Editing a nanobody against a Sphingobium winged helix-turn-helix regulator

The target is a winged helix-turn-helix transcriptional regulator from an unclassified Sphingobium, or possibly one domain of it. Its site is mostly helical, with a few loop and strand residues.

Target sequence: MRQVLFGVLSVVSANPGINQANVGRVLGIARPNMVALVTELTGHGWVERHADNVDRRAFALNLTAAGEQALTRALDLIKEHEEHMLRGLNASDRRTLIKLLARIETRADGT

Starting nanobody: EVQLVESGGGLVQAGGSLRLSCAASGRTFRTSRMGWFRQAPGKERTFVARINLNGGNTYYADSVKGRFTISRDNAKNTVYLQMNSLKPEDTAIYYCAAYAQIGVALLLRYWGQGTQVTVSS

A model of the two together, with the target as the first chain:
């Protein structure tokens, strides 16, 4: 799965019924490219479209059951990669790492 | 941080019913949706149902549509899966999942420990 497709699935997963234009705005993707991405996702059977009640020129998006499955596989692979990278750290080391990362996040870097 | 605890699994005869519960603590209820997946022995986890925590919209896998109902009790921070007309093929470990969006595009997914459902013929 290409990274941009994962990004779209993730936004739609977190915001069921989000219209296509708002997904593009959130991800910084121009409208023509969003049309192509949504067409590819519906072609995989991962996303379905419904007419948007607010903007009749746009579609509300939801993940299908196949889309939920595809997203779950991608998230599992990401988690496996993270566990592999951290495999040399025991529980105490991982707790220390989390504390250090939390101190970095308190800089109010909300990306 | 999110912690999910499933309960309500057990042994039931085909045609019977069970109700699963997933109690959530932490930040799962900000803008999250929650769902249920299941895993039969030797198989991957597969989607069962989801519910939006805002508005309550639901979605089901075709294999359970009409038999299973997902719902939420906001006061108890709990999501339920009512499973009716159970079949032996519904036998699996059922996992609660919660999703939290961080920032614009970051998605965190949390699993519970799972609860076993066994449907005998």
């Amino acid at each position: 799965m290409r990274q941009v497709l994962f990004g779209v699935l993730s936004v739609v997963s977190a915001n069921p019924g989000i219209n296509q234009a708002n997904v593009g705005r959130v991800l910084g993707i121009a409208r023509p490219n969003m049309v192509a991405l949504v067409t590819e996702l519906t072609g995989h059977g991962w996303v379905e479209r419904h007419a948007d009640n607010v903007d009749r020129r746009a579609f509300a998006l939801n993940l299908t059951a196949a889309g939920e499955q595809a997203l779950t596989r991608a998230l599992d692979l990401i988690k496996e990669h993270e566990e592999h990278m951290l495999r040399g750290l025991n529980a105490s080391d991982r707790r220390t790492l989390i504390k250090l990362l939390a101190r970095i996040e308190t800089r109010a870097d909300g990306t | 941080e999110v912690q999910l605890v499933e309960s309500g699994g057990g042994l039931v005869q085909a045609g019977g019913s069970l109700r699963l519960s997933c109690a959530a603590s932490g930040r799962t209820f900000r803008t999250s949706r929650m769902g249920w997946f299941r895993q039969a022995p030797g198989k991957e986890r597969t989607f069962v149902a989801r519910i939006n925590l805002n508005g309550g919209n639901t979605y089901y896998a075709d294999s359970v549509k009409g038999r299973f109902t997902i719902s939420r009790d906001n006061a108890k921070n709990t999501v339920y899966l009512q499973m009716n007309s159970l079949k032996p093929e519904d036998t699996a470990i059922y996992y609660c999942a919660a999703y939290a969006q961080i920032g614009v595009a970051l998605l965190l997914r949390y699993w519970g420990q799972g609860t076993q459902v066994t449907v005998s013929s």

Numbering is sequential along each chain and follows no antibody scheme. All structures and binding effects here are computed predictions, not measurements.

At the start, the binder's CDR loops meet target S10, S13 to P16 and V26, while its framework lies against target A65 to R73. Binder R33 and R50 form salt bridges with target E68. Each candidate is made from the incumbent, the best design so far, and compared with it.

Candidate 1 changes N to Q at position 52 in CDR2 and L to I at position 106 in CDR3. N52 rests on target P16, and L106 has no stable contact. The pair is a predicted gain and becomes the incumbent. Q52 keeps P16 and hydrogen-bonds to the backbone of target S13, while I106 finds no partner. Glutamine's longer reach may help, but neither edit is isolated.

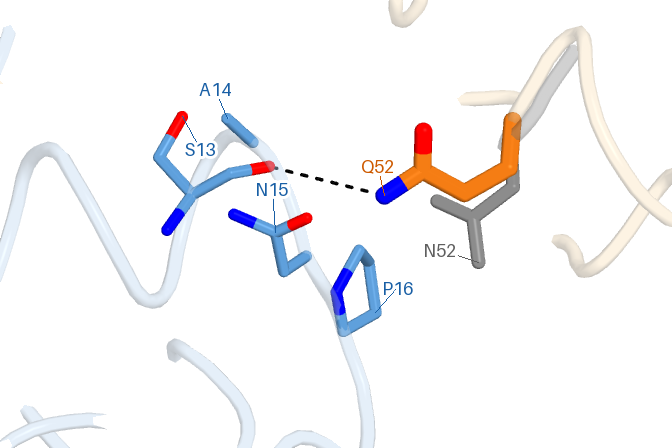
N to Q at position 52, with the old side chain gray, the new one orange and target S13 to P16 blue. Only one of the repeated predictions is pictured each time, with dashes for its possible hydrogen bonds; some don't hold up in repeat predictions, and the text doesn't count them.

Candidate 2 changes Y to L at position 59 in CDR2, where tyrosine lies against target T64 and A65. The edit is predicted to strengthen binding and is kept. Leucine touches only T64. The backbone of binder R45 gains a hydrogen bond to target Q69, while binder R50 loses one to target L63. A smaller side chain may let this face settle differently.

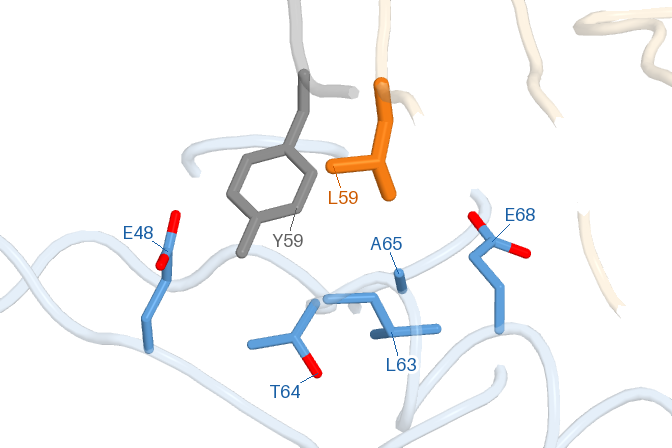
Y to L at position 59, near target T64 and A65.

Candidate 3 combines R to K at position 33 in CDR1 with L to Y at position 59. R33 touches target S13 and pairs with E68, and L59 touches target T64. The predicted loss is large. Lysine keeps the salt bridge and hydrogen-bonds to S13, while tyrosine meets target E48, T64 and A65. Candidate 2 makes tyrosine the likelier cause, despite its wider contact.

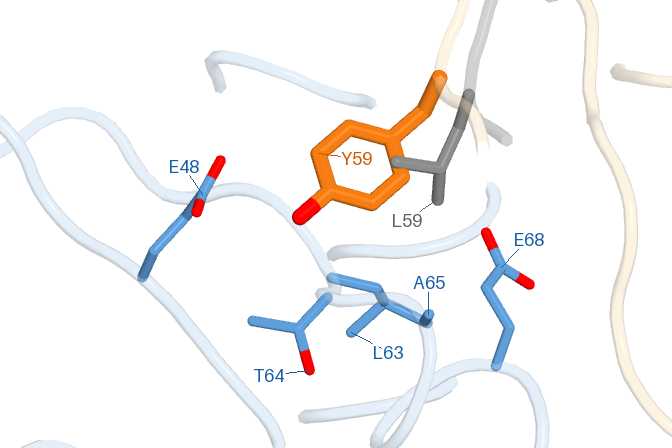
L to Y at position 59, near target E48, T64 and A65.

Candidate 4 makes two CDR3 edits, G to T at position 103 and R to H at position 109. G103 has no regular partner, whereas R109 lies on target L75 and pairs with D76. The edits are predicted to be tolerated without benefit, so the incumbent stays. Threonine touches target A102 and hydrogen-bonds to E105. Histidine meets target L75 and K79 and hydrogen-bonds to D76. These contacts may just offset the lost salt bridge.

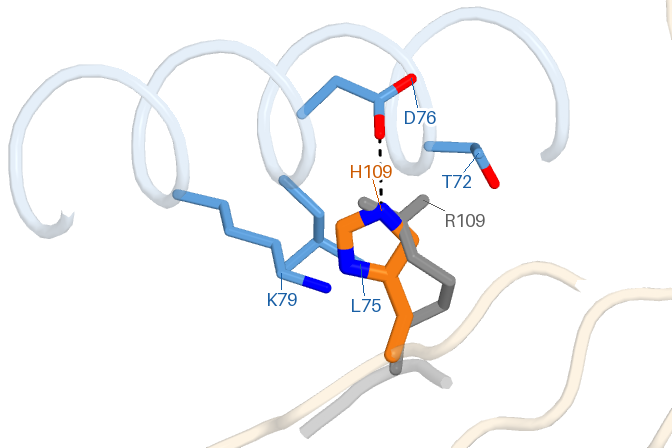
R to H at position 109, beside target L75, D76 and K79.

Candidate 5 changes R to N at position 27 in CDR1 and V to Y at position 104 in CDR3. R27 sits near the like charge of target K99, and V104 touches target V26. By the score it is about level, and neither edit is kept. N27 makes no lasting contact. Y104 stays on V26 and adds a backbone hydrogen bond to target N15, but its ring seems to find no new partner.

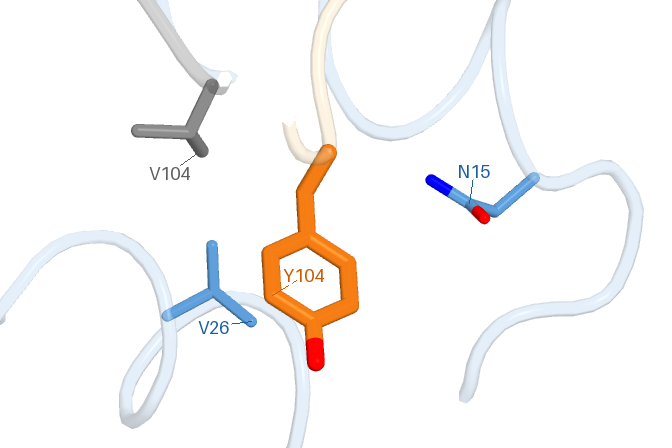
V to Y at position 104, near target N15 and V26, with the old binder laid onto the new pose.

Candidate 6 changes R to K at position 27, near target K99, and L to V at position 107, a CDR3 residue resting on target S10. It is computed to be unfavorable. K27 has no stable contact, and V107 still touches S10. Shorter valine may fill the space less well, though the contacts do not settle the cause.

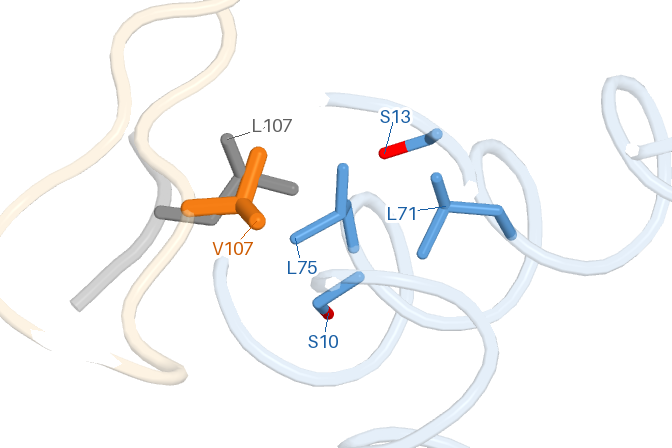
L to V at position 107, among target S10, S13, L71 and L75.

Candidate 7 has one edit, R to L at position 109, replacing the partner of target L75 and D76. It is predicted to be neutral and is set aside. Leucine covers target T72 and L75, and its backbone hydrogen-bonds to K79. Binder L107 also reaches L75. Packing appears to compensate for the missing charge pair.

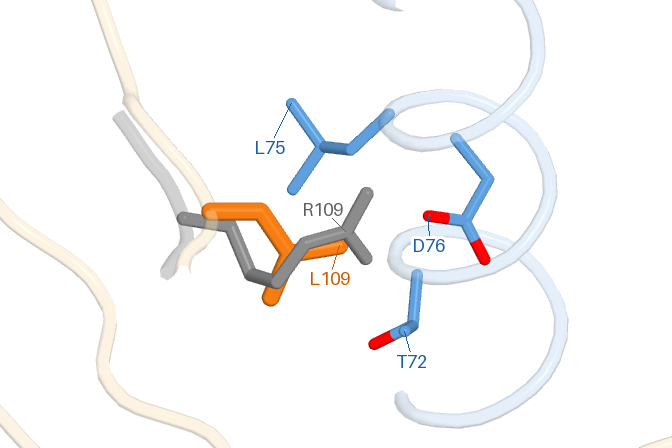
R to L at position 109, beside target T72, L75 and D76.

Candidate 8 changes V to P at position 104 and A to Y at position 105, both in CDR3. V104 touches target V26, and A105 has no consistent contact. Predicted binding hardly moves, and the incumbent stands. Proline keeps V26 and gains a backbone hydrogen bond to target N15, while tyrosine spreads over target V11, V26 and L27. The contacts do not explain why this brings no benefit.

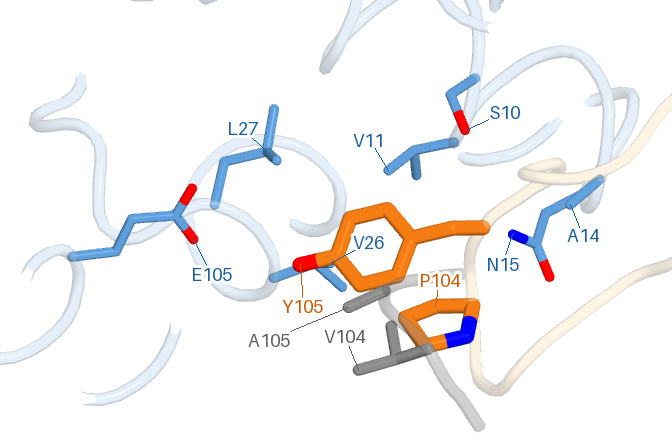
V to P at position 104 and A to Y at position 105, near target V11, N15, V26 and L27.

Candidate 9 pairs R to K at position 33 with Q to K at position 101 in CDR3. R33 engages target S13 and E68, and Q101 rests on target A14. The pair is predicted to be advantageous and is carried forward. K33 retains the salt bridge and hydrogen-bonds to S13. K101 hydrogen-bonds to target N15 and the A14 backbone, and binder L107 now touches A14. Lysine's flexible donor plausibly suits these oxygen acceptors, though the credit cannot be divided.

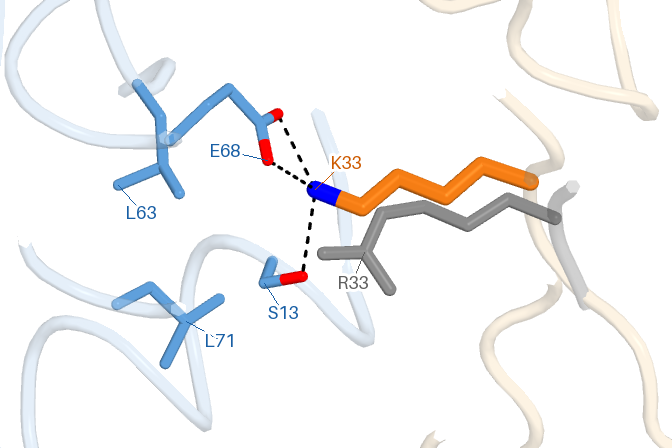
R to K at position 33, near target S13 and E68.

Candidate 10 changes Q to I at position 52, which touches target P16, and R to L at position 109, which engages target L75 and D76. The computed effect is negligible, so neither is adopted. Isoleucine keeps P16, suggesting that packing can suffice there. Leucine again trades the salt bridge for contact along the helix, while binder R27 approaches the like charge of target R95.

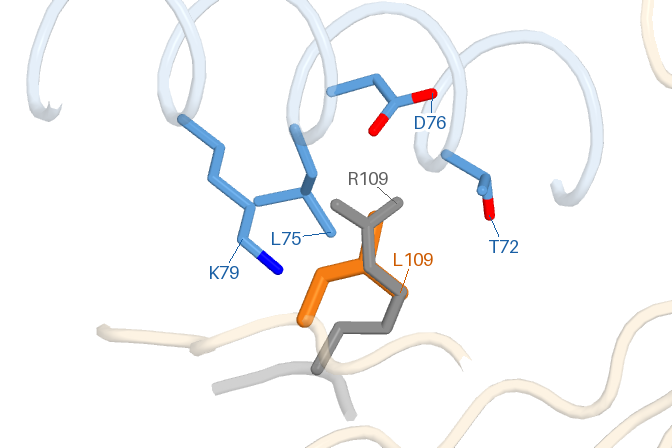
R to L at position 109, along target T72, L75, D76 and K79.

Candidate 11 applies R to L at position 109 alone, removing the salt bridge to target D76 from the present incumbent. It roughly ties by the score and is not kept. Leucine contacts target T72, L75 and D76, with a backbone hydrogen bond to K79. Binder Y99 and L107 reach L75, but L107 leaves target L71. The exchange again seems even.

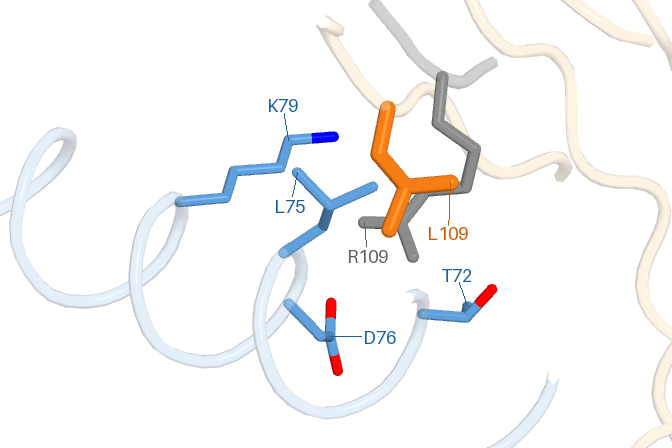
R to L at position 109, with target T72, L75, D76 and K79.

Candidate 12 changes L to Y at position 59 and L to V at position 107. L59 lies on target T64 and A65, and L107 on target A14 and L71. The pair is predicted to be severely damaging. The binder cannot be placed reliably, so no new contacts can be read. Both edits appeared in earlier predicted losses, and both may contribute.

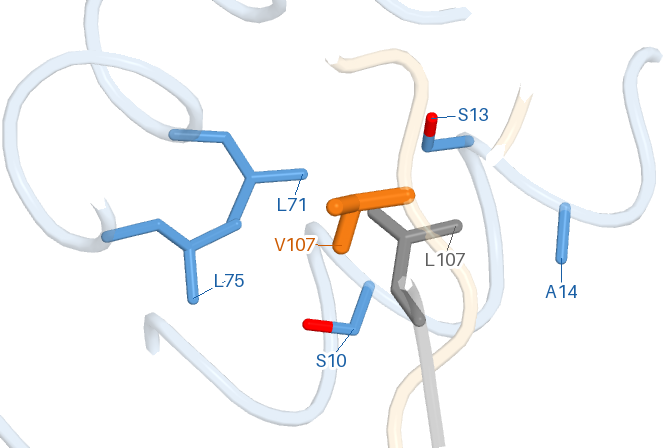
L to V at position 107, with target S10, A14, L71 and L75.

Candidate 13 changes R to K at position 27, near target K99, and I to V at position 102, a CDR3 residue touching target A102. Predicted binding is essentially unchanged, and the incumbent remains. K27 has no regular partner, and V102 only grazes target I104. Tolerance of K27 here points toward V107 as the trouble in candidate 6.

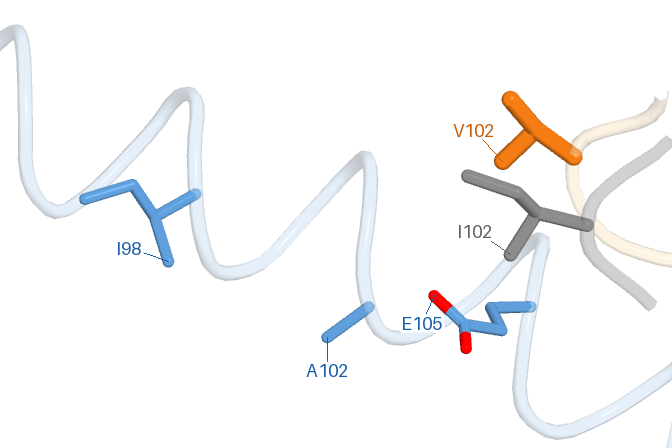
I to V at position 102, near target I98, A102 and E105.

Candidate 14 changes K to Y at position 33 and A to N at position 105. K33 bonds with target S13 and E68, and the A105 backbone hydrogen-bonds to target E105. The edits are predicted to weaken binding. Tyrosine keeps the S13 bond but loses the salt bridge, while N105 loses E105 and merely brushes target S10 and V11. The missing charge is a plausible cause, but either edit could matter.

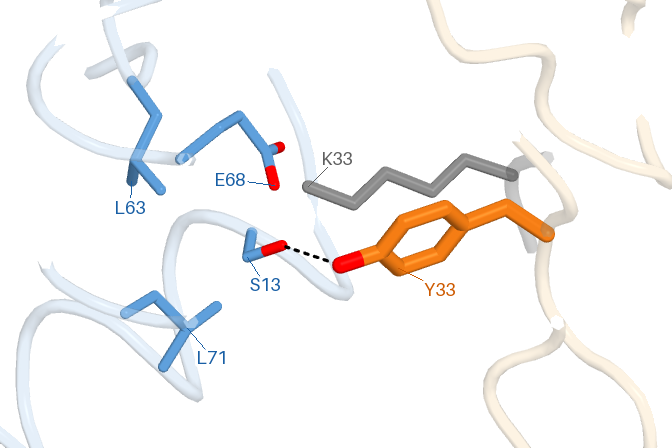
K to Y at position 33, near target S13 and E68.

Candidate 15 combines L to G at position 108 with R to L at position 109, both in CDR3. L108 skims target I98, and R109 engages target L75 and D76. It is superior by the score and becomes the incumbent. L109 repeats its contacts from candidate 11, and G108 scarcely reaches L75. Binder F37 gains target Q69, while binder L107 leaves target A14 and L71. Since L109 alone was neutral, glycine appears to make the difference in this pairing, perhaps by letting the loop rearrange.

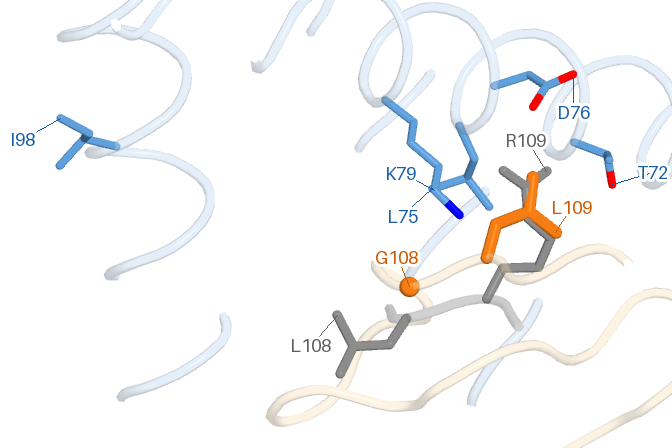
L to G at position 108 and R to L at position 109, near target T72, L75, D76, K79 and I98.

Candidate 16 changes K to W at position 101, where lysine touches target A14 and hydrogen-bonds to N15. A large predicted loss follows. Tryptophan finds no stable contact, and binder I106 loses its backbone hydrogen bond to target S10, although binder Q52 regains one to target S13. The bulky ring probably cannot take lysine's place and disturbs the loop.

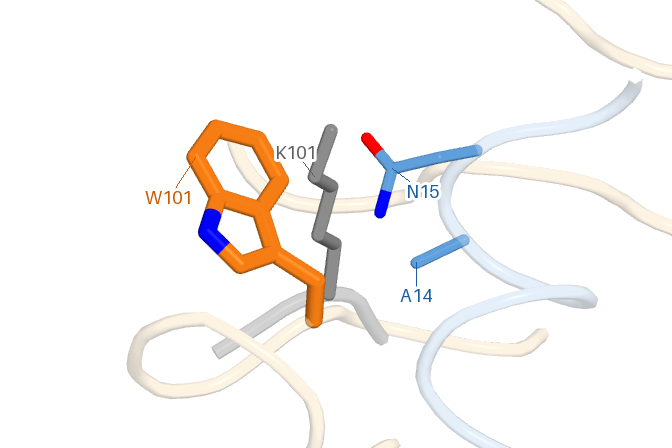
K to W at position 101, near target A14 and N15.

The best design is candidate 15, far superior to the start by the score and with a confidently predicted interface. Its edited residues are K33, Q52, L59, K101, I106, G108 and L109.

Final sequence: EVQLVESGGGLVQAGGSLRLSCAASGRTFRTSKMGWFRQAPGKERTFVARIQLNGGNTLYADSVKGRFTISRDNAKNTVYLQMNSLKPEDTAIYYCAAYAKIGVAILGLYWGQGTQVTVSS

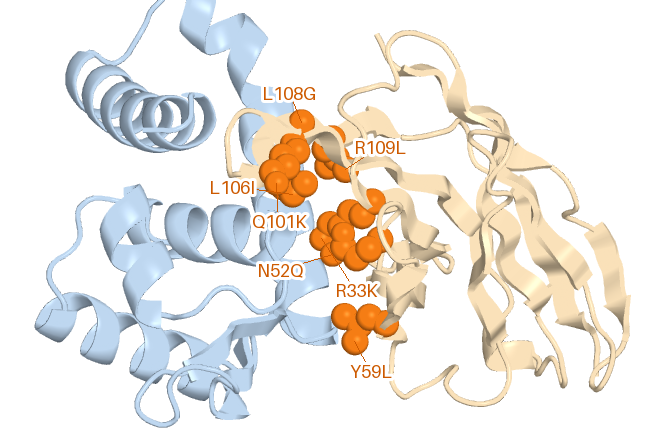
The final complex, with the target pale blue, the binder pale orange and side chains that differ from the start as orange spheres.

The predictions favor positive side chains at binder positions 33 and 50 facing target E68, and a slender hydrogen-bond donor at 101 beside target A14 and N15. Binder F37, F47, Y99 and W111, never edited, supply aromatic packing along target A65 to D76. Binder Q52 covers target P16, and the backbone at binder 104 and 106 bonds to target N15 and S10. Leucine is favored at 59 and probably at 107, as is glycine at 108 beside leucine at 109, where a salt bridge appears dispensable. The predictions argue against tyrosine at 59 and tryptophan at 101, and less certainly against valine at 107 or removing the charge at 33. Larger side chains at binder 103 to 105 can add contacts, but bring no predicted gain in the combinations tried.